Swapping residues in a nanobody against a Myroides DUF2199 protein

The target was a DUF2199 domain-containing protein from Myroides: MKYICADCGQEHEDWPALVFRAPDPYLALSEEEQANAELTKEICCIEEGEETQWYLRGVLTQYVYDACQYLDYGVWVSVSEASMKDYYEHYEDKEYKTTYFGWLVTNLPNYPANTSFGLPTNVEVDNSKGIPTILPHQGDSIFVKEFYEGISTEEALSRIDALLNK

The starting binder was a nanobody of 116 residues: QVQLQESGGGLVQPGGSLRLSCAASGDISKYNVMGWYRQSPGKQRELVATIADNGNKLHVYSVKGRFTISRENAKNAWYLQMNSLKPEDTGVYYCHAGSEKAPDSWGQGTQVTVSS

The predicted pose of the binder on its target:
């Protein structure tokens, strides 16, 4: 969709959000294991022996330094059982705000495997604003550097094309 | 600053086990994640396993079920129990500490070689 940008006055076209349907640990399961797991649009639960693995969907908003818009990813984070229980208990509370710890469990396109996977993040919950916002911690990863410094419009378009034209 | 020292590496046959230890000197209270990374020849350093100060753990798929990270706060130490070792696990293993507000800290590395 094209629109006139309120910030610069020029015509722009909205970028699609790049949505990953499931956490990478779920995608790595066999069909039988997936059938025994829980996957919704917002949560994933995998039982592995005596342990349960919990995942939340969140929005990772990539800064694009030469554009008037951002590139949004619908990603997944691993959270503790305590955090997941807290999320469930307050799901209906539209004024609830909190921050969890989570590991990013989505490998992003255009990065080598395990570049984004396993990065520590703050999972910022604000139930007035929808699903959580994901903010990676500072660190040495090239993904983290590009997340905070930004990527070019050309790189953003390349990522969109690679994901949507698989 | 905090110094990290790995131990427990070595040569082992396929199917064998090793336990890596990381000892930290100094105040680690500013770090909220600890972990193990590895680097194989010709490859980039990659995550193996990580543990948060809340006890939550993450293992990469290639080691899940075989490796277990654990932490002993009283000793300022964390561990990687490595079972059912394979030749592809060969590499230099680094312990790691990180936080959202301080630069990461890395050990010097310990060699793990899985070979007949």
């Amino acid at each position: 969709m094209k629109y006139i940008c309120a910030d610069c006055g020029q015509e722009h076209e909205d970028w699609p959000a790049l949505v990953f349907r499931a956490p990478d640990p779920y995608l790595a399961l066999s069909e039988e294991e997936q059938a025994n797991a829980e996957l919704t649009k917002e949560i994933c639960c995998i039982e592995e022996g005596e342990e349960t693995q919990w995942y939340l969907r969140g929005v990772l908003t990539q800064y694009v330094y030469d554009a008037c818009q951002y590139l949004d990813y619908g990603v997944w984070v691993s959270v503790s059982e305590a955090s997941m229980k807290d999320y469930y208990e307050h799901y209906e509370d539209k004024e609830y705000k909190t921050t969890y710890f989570g590991w990013l469990v989505t490998n992003l396109p255009n990065y080598p495997a395990n570049t984004s996977f396993g990065l520590p993040t703050n999972v910022e919950v604000d139930n007035s604003k929808g699903i959580p916002t994901i903010l990676p911690h500072q660190g040495d990863s090239i993904f983290v550097k590009e997340f905070y410094e930004g990527i070019s419009t050309e790189e953003a378009l390349s990522r969109i094309d690679a994901l949507l034209n698989k | 600053q905090v110094q990290l020292q790995e131990s427990g590496g070595g040569l082992v046959q396929p199917g064998g086990s090793l336990r890596l230890s990381c000892a930290a000197s100094g105040d680690i209270s500013k770090y909220n994640v600890m972990g193990w990374y590895r680097q194989s020849p010709g490859k980039q350093r990659e995550l193996v396993a990580t543990i948060a100060d809340n006890g939550n753990k993450l293992h990469v798929y290639s080691v899940k079920g075989r490796f277990t990270i654990s932490r002993e706060n009283a000793k300022n130490a964390w561990y990687l129990q490595m079972n059912s070792l394979k030749p592809e696990d060969t590499g230099v293993y680094y312990c790691h500490a990180g936080s959202e507000k301080a630069p990461d800290s890395w050990g010097q590395g310990t060699q793990v070689t899985v070979s007949s």

Residues are numbered sequentially along each chain, without an antibody numbering scheme. All structures and binding effects described here were computed, not measured.

The site centred on two aromatic strand residues of the target, F101 and W103. The binder covered them with V33 from CDR1 and T50, A52, N56 and L58 from CDR2. In CDR3, E100 reached target N122 and H137, while framework K64 formed a salt bridge with target E48.

The first mutant swapped K to G at position 101 in CDR3, where the lysine had no steady contact with the target. The predicted interface was about as good as before, and the starting design remained the parent sequence. Glycine only grazed target Q138, suggesting that little depended on this side chain.

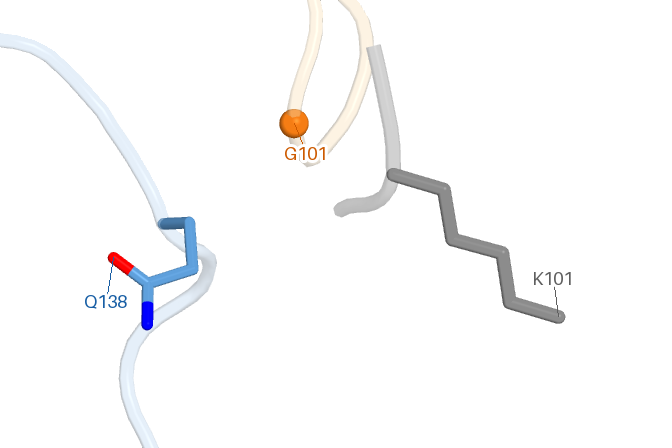
K to G at position 101 near target Q138, with the old side chain gray, the new one orange and the target blue. Throughout, dashed lines are the polar contacts of just the one model drawn; some don't hold up in repeat predictions, and the text doesn't count them.

Next came D to L at position 104, another CDR3 residue without a steady partner. The swap lowered predicted affinity and was dropped. Leucine lay against target G139 and D140, and binder E100 gained a backbone hydrogen bond with target H137. Glycine and aspartate may have offered too little hydrophobic surface to reward a leucine.

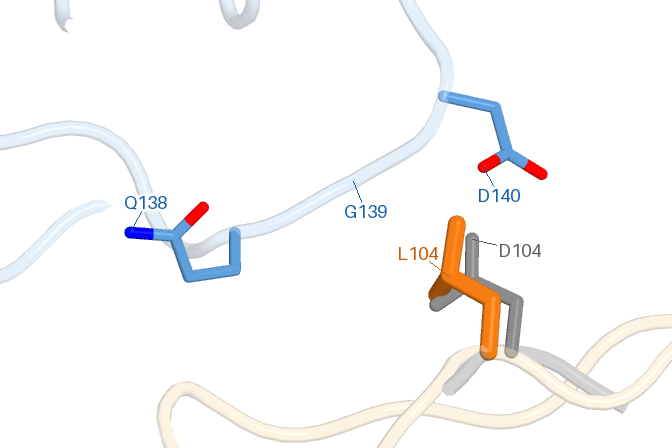
D to L at position 104, with target Q138, G139 and D140.

In CDR2, N to Y at position 54 replaced a residue that just brushed target S80. The binder was expected to hold on about as tightly as the parent sequence, which stayed in place. Tyrosine found no lasting partner. Elsewhere, new contacts with target P120 and Q138 may have offset those lost with S80 and V105.

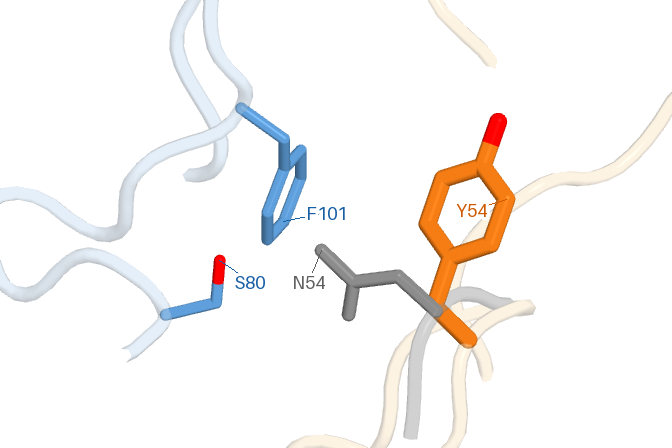
N to Y at position 54, with target S80 and F101.

I to T at position 51 changed a CDR2 residue in only glancing contact with target W103. The computed verdict was an equivalent binder, and the swap was not kept. Threonine touched W103 just as lightly, so this position probably contributed little directly.

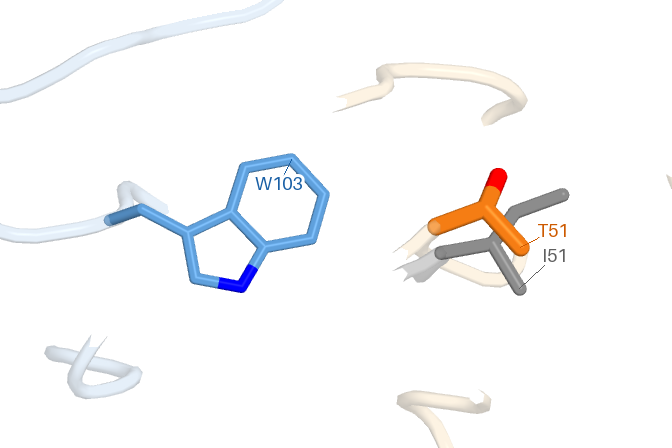
I to T at position 51, with target W103.

L to V at position 58 shortened a side chain nestled among target W103, V105, F117 and G118. The predicted binding outlook was negative, so leucine stayed. Valine still met W103 and F117 but no longer reached the other two, and nearby contacts rearranged. Being hydrophobic was apparently not enough without leucine's length.

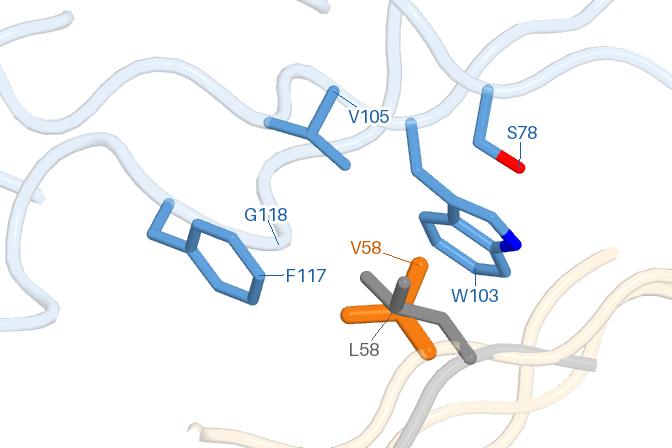
L to V at position 58, with target W103, V105, F117 and G118.

T to I at position 50 put a larger, nonpolar residue where threonine rested against target W103. The predicted interface was far worse than that of the parent sequence, and the swap was discarded. No reliable bound arrangement emerged. The extra bulk or the missing hydroxyl could have been responsible.

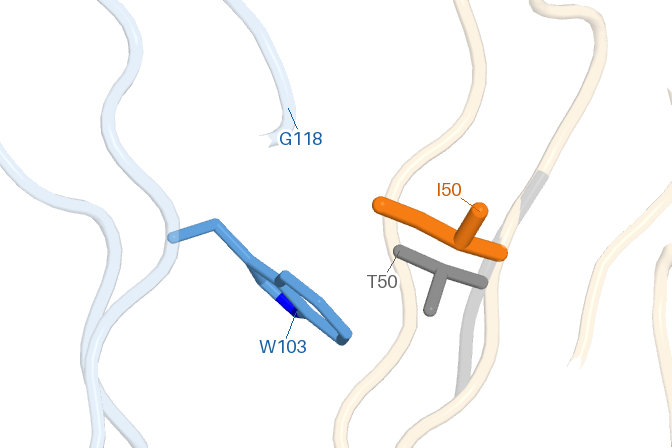
T to I at position 50, with target W103 and G118.

E to N at position 100 replaced the glutamate that hydrogen-bonded to target N122 and leaned on H137. This sharply reduced predicted affinity and was not kept. The binder could not be placed with confidence. Asparagine can form hydrogen bonds too, but it may have lacked the necessary reach or charge.

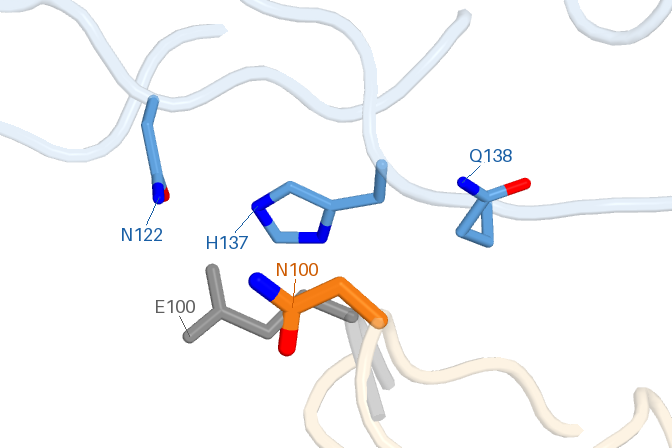
E to N at position 100, with target N122, H137 and Q138.

L to G at position 58 removed the side chain touching target W103, V105, F117 and G118. The binder was predicted to hold on far more loosely than the parent sequence, which was retained. Its position on the target became uncertain. Together with the valine mutant, this suggested that the cost grew as more of the leucine was cut away.

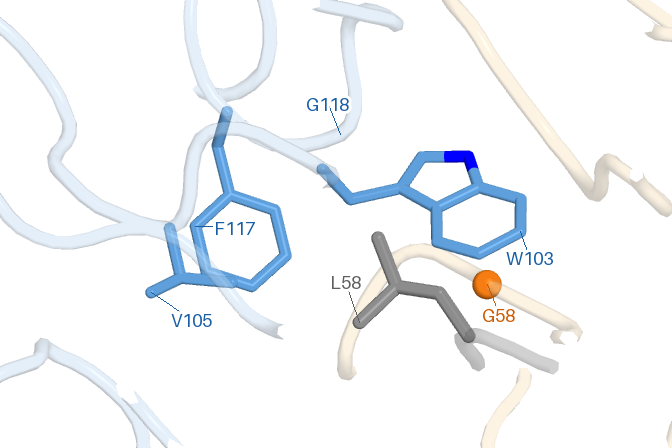
L to G at position 58, with target W103, V105, F117 and G118.

N to W at position 56 introduced a large ring where asparagine sat against target S80 and W103. The computed verdict was an impaired binder, and asparagine stayed. Tryptophan hydrogen-bonded to target Q53 and contacted S78, V79, S80 and W103. However, the binder shifted, separating its A52 from target F101 and breaking the bond from its E100 to target N122. Making room for the ring probably cost more than it returned.

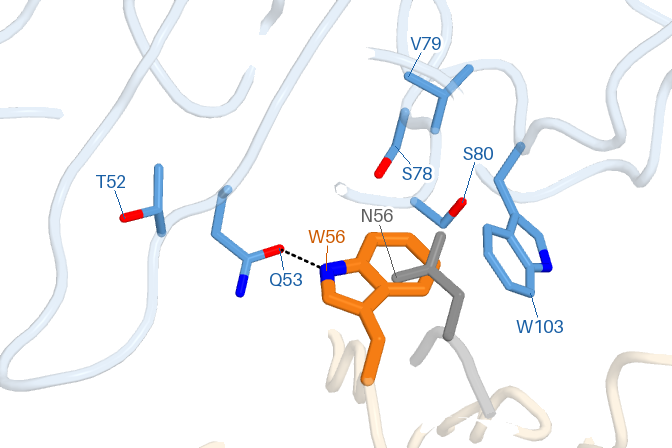
N to W at position 56, with target Q53, S78, V79, S80 and W103.

E to T at position 100 put a short, branched residue in place of the glutamate that met target N122 and H137. The predicted binding outlook was strongly negative, and the swap was dropped. There was no dependable model of the complex, but threonine's hydroxyl seemed a poor substitute for a carboxylate on a longer arm.

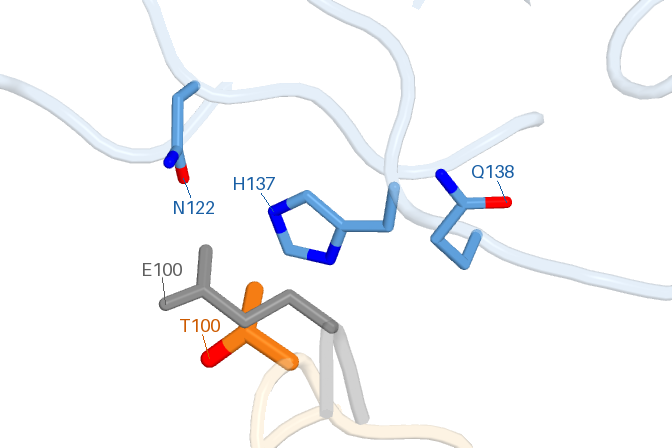
E to T at position 100, with target N122, H137 and Q138.

E to H at position 100 offered those same target residues a polar ring. The modelled interface was far poorer than that of the parent sequence, so glutamate remained. Again no convincing placement emerged, hinting that size and polarity alone could not replace the flexible acid.

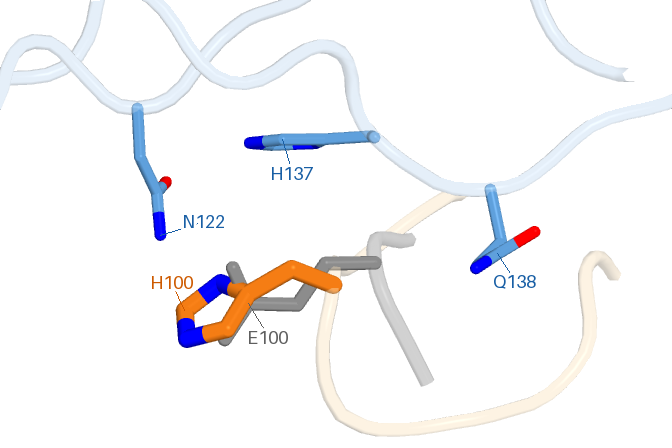
E to H at position 100, with target N122, H137 and Q138.

In CDR1, V to S at position 33 replaced a hydrophobic residue lying against target F101. The swap raised predicted affinity, and this mutant became the parent sequence. Serine contacted target W103 instead, binder N32 met target H137, and binder N56 gained a hydrogen bond to target S78. The smaller residue may have let the neighbouring loops settle more favourably.

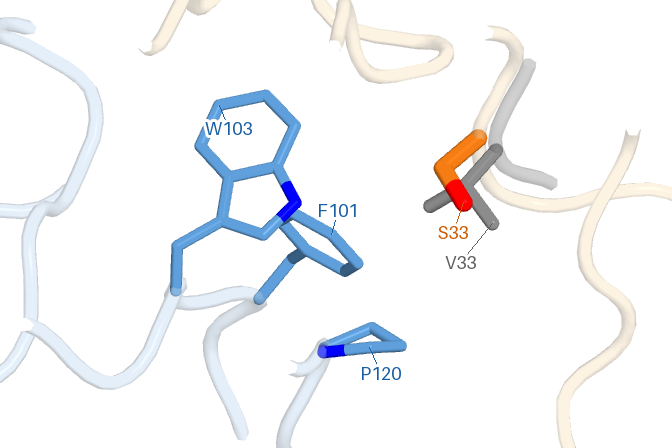
V to S at position 33, with target F101, W103 and P120.

E to A at position 100 trimmed the glutamate, which now had a backbone-to-backbone hydrogen bond with target Q138 as well as its N122 and H137 contacts. The binder was expected to hold on more loosely than the new parent sequence, and the swap was set aside. Alanine still touched H137, but both hydrogen bonds disappeared, as did the contact between binder N32 and target H137. This again pointed to a need for glutamate's reach and acidic tip.

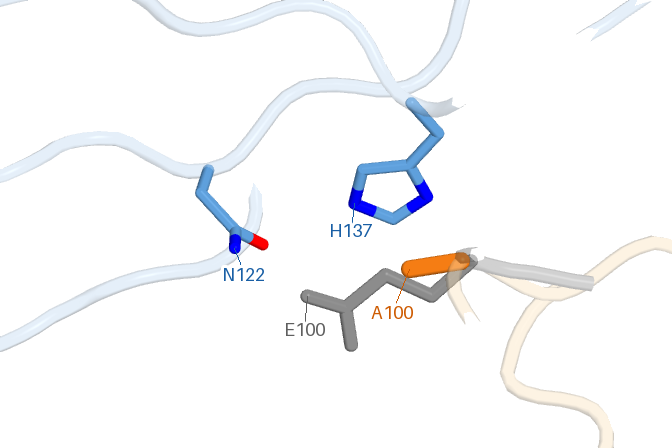
E to A at position 100, with target N122 and H137.

N to T at position 56 changed the residue that now hydrogen-bonded to target S78 and rested on S80. The computed verdict was a severely impaired binder, so the parent sequence stood. Threonine made no consistent contact, and binder N32 parted from target H137. Its hydroxyl probably could not reach as far as asparagine's amide.

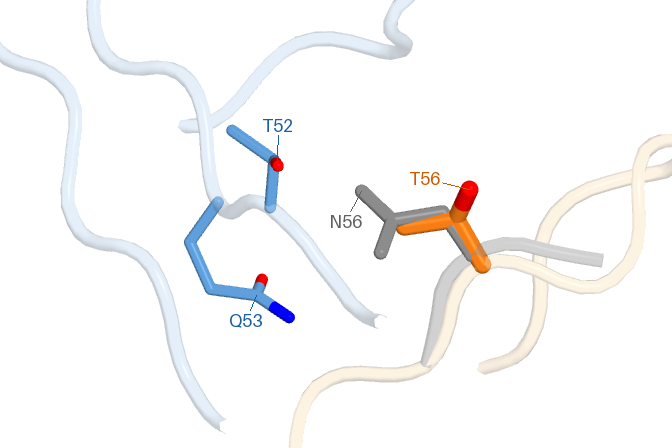
N to T at position 56, with target T52 and Q53 and the old binder laid onto the new pose.

N to D at position 32 added a negative charge to a CDR1 residue touching target H137. The predicted binding outlook was positive, and D32 joined S33 in the parent sequence. Aspartate lay against target F101, and binder K57 gained a salt bridge with target E51. Binder L47 lost contact with target G118, while binder D104 no longer sat close to the like-charged target D140. The benefit may therefore have come from better charge pairing away from the swap itself.

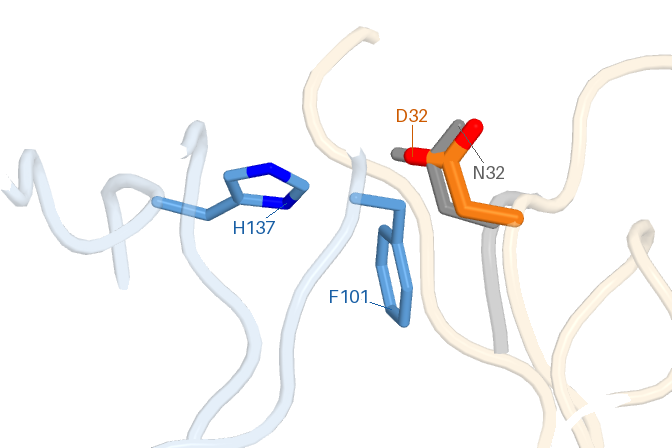
N to D at position 32, with target F101 and H137.

K to G at position 101 was then tried on this parent sequence, where the lysine still lacked a steady partner. The predicted interface was about equally good, and lysine stayed. Glycine made no lasting contact either, consistent with a position that mattered little.

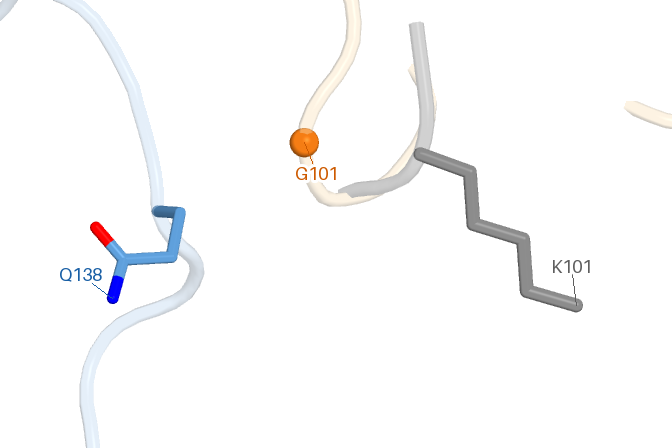
K to G at position 101, with target Q138 and the old binder laid onto the new pose.

N to H at position 56 put a ring in place of the amide that met target S78 and S80. The swap decreased predicted affinity and was dropped. Histidine hydrogen-bonded to both the side chain and backbone of S78, and also touched target V79, S80 and W103. Yet binder D32, K57 and L58 lost their respective contacts with target F101, E51 and F117. As with tryptophan, a richer local fit seemed to come at the expense of the wider interface.

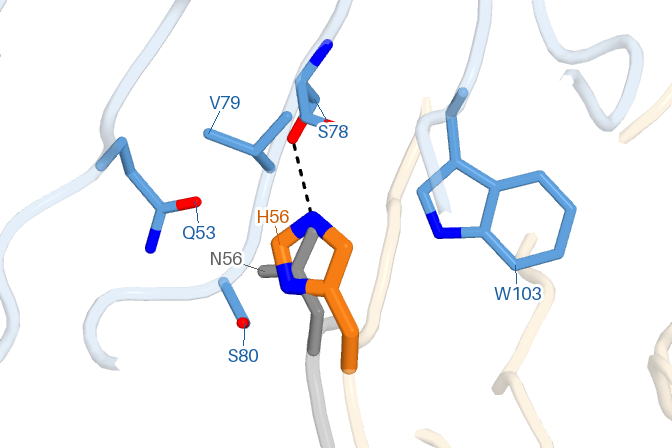
N to H at position 56, with target S78, V79, S80 and W103.

The best design carried V to S at position 33 and N to D at position 32. It had a confidently modelled interface and was predicted to bind far better than the starting nanobody.

Its sequence was: QVQLQESGGGLVQPGGSLRLSCAASGDISKYDSMGWYRQSPGKQRELVATIADNGNKLHVYSVKGRFTISRENAKNAWYLQMNSLKPEDTGVYYCHAGSEKAPDSWGQGTQVTVSS

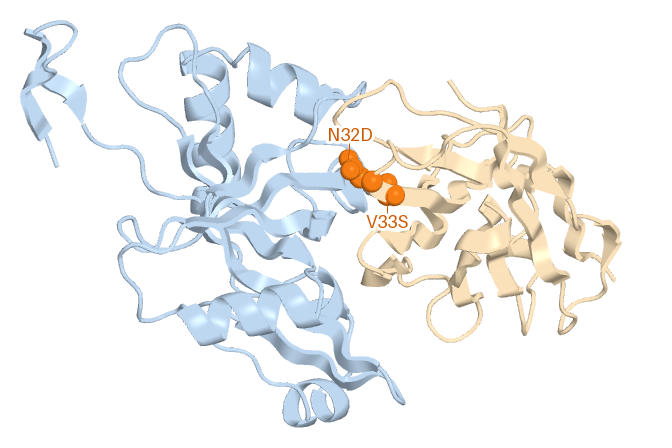
The whole final complex, with the target pale blue, the binder pale orange and the side chains that differ from the start as orange spheres.

Overall, the predictions favoured a binder that covered target F101 and W103 with compact residues, namely D32, T50 and A52, and had serine rather than valine at position 33. They favoured a full-length hydrophobic leucine at 58 for target W103, V105 and F117, a modest amide at 56 for target S78, and a long acidic glutamate at 100 for target N122 and H137. Binder K57 and K64 paired with target E51 and E48, and binder Y61 rested on target A28, although none of these three positions was varied.

The swaps tried at binder positions 51, 54 and 101 made little predicted difference. The predictions argued against shortening L58, replacing E100, putting isoleucine at 50 or leucine at 104, and giving position 56 either threonine or a ring, even a ring that added contacts of its own.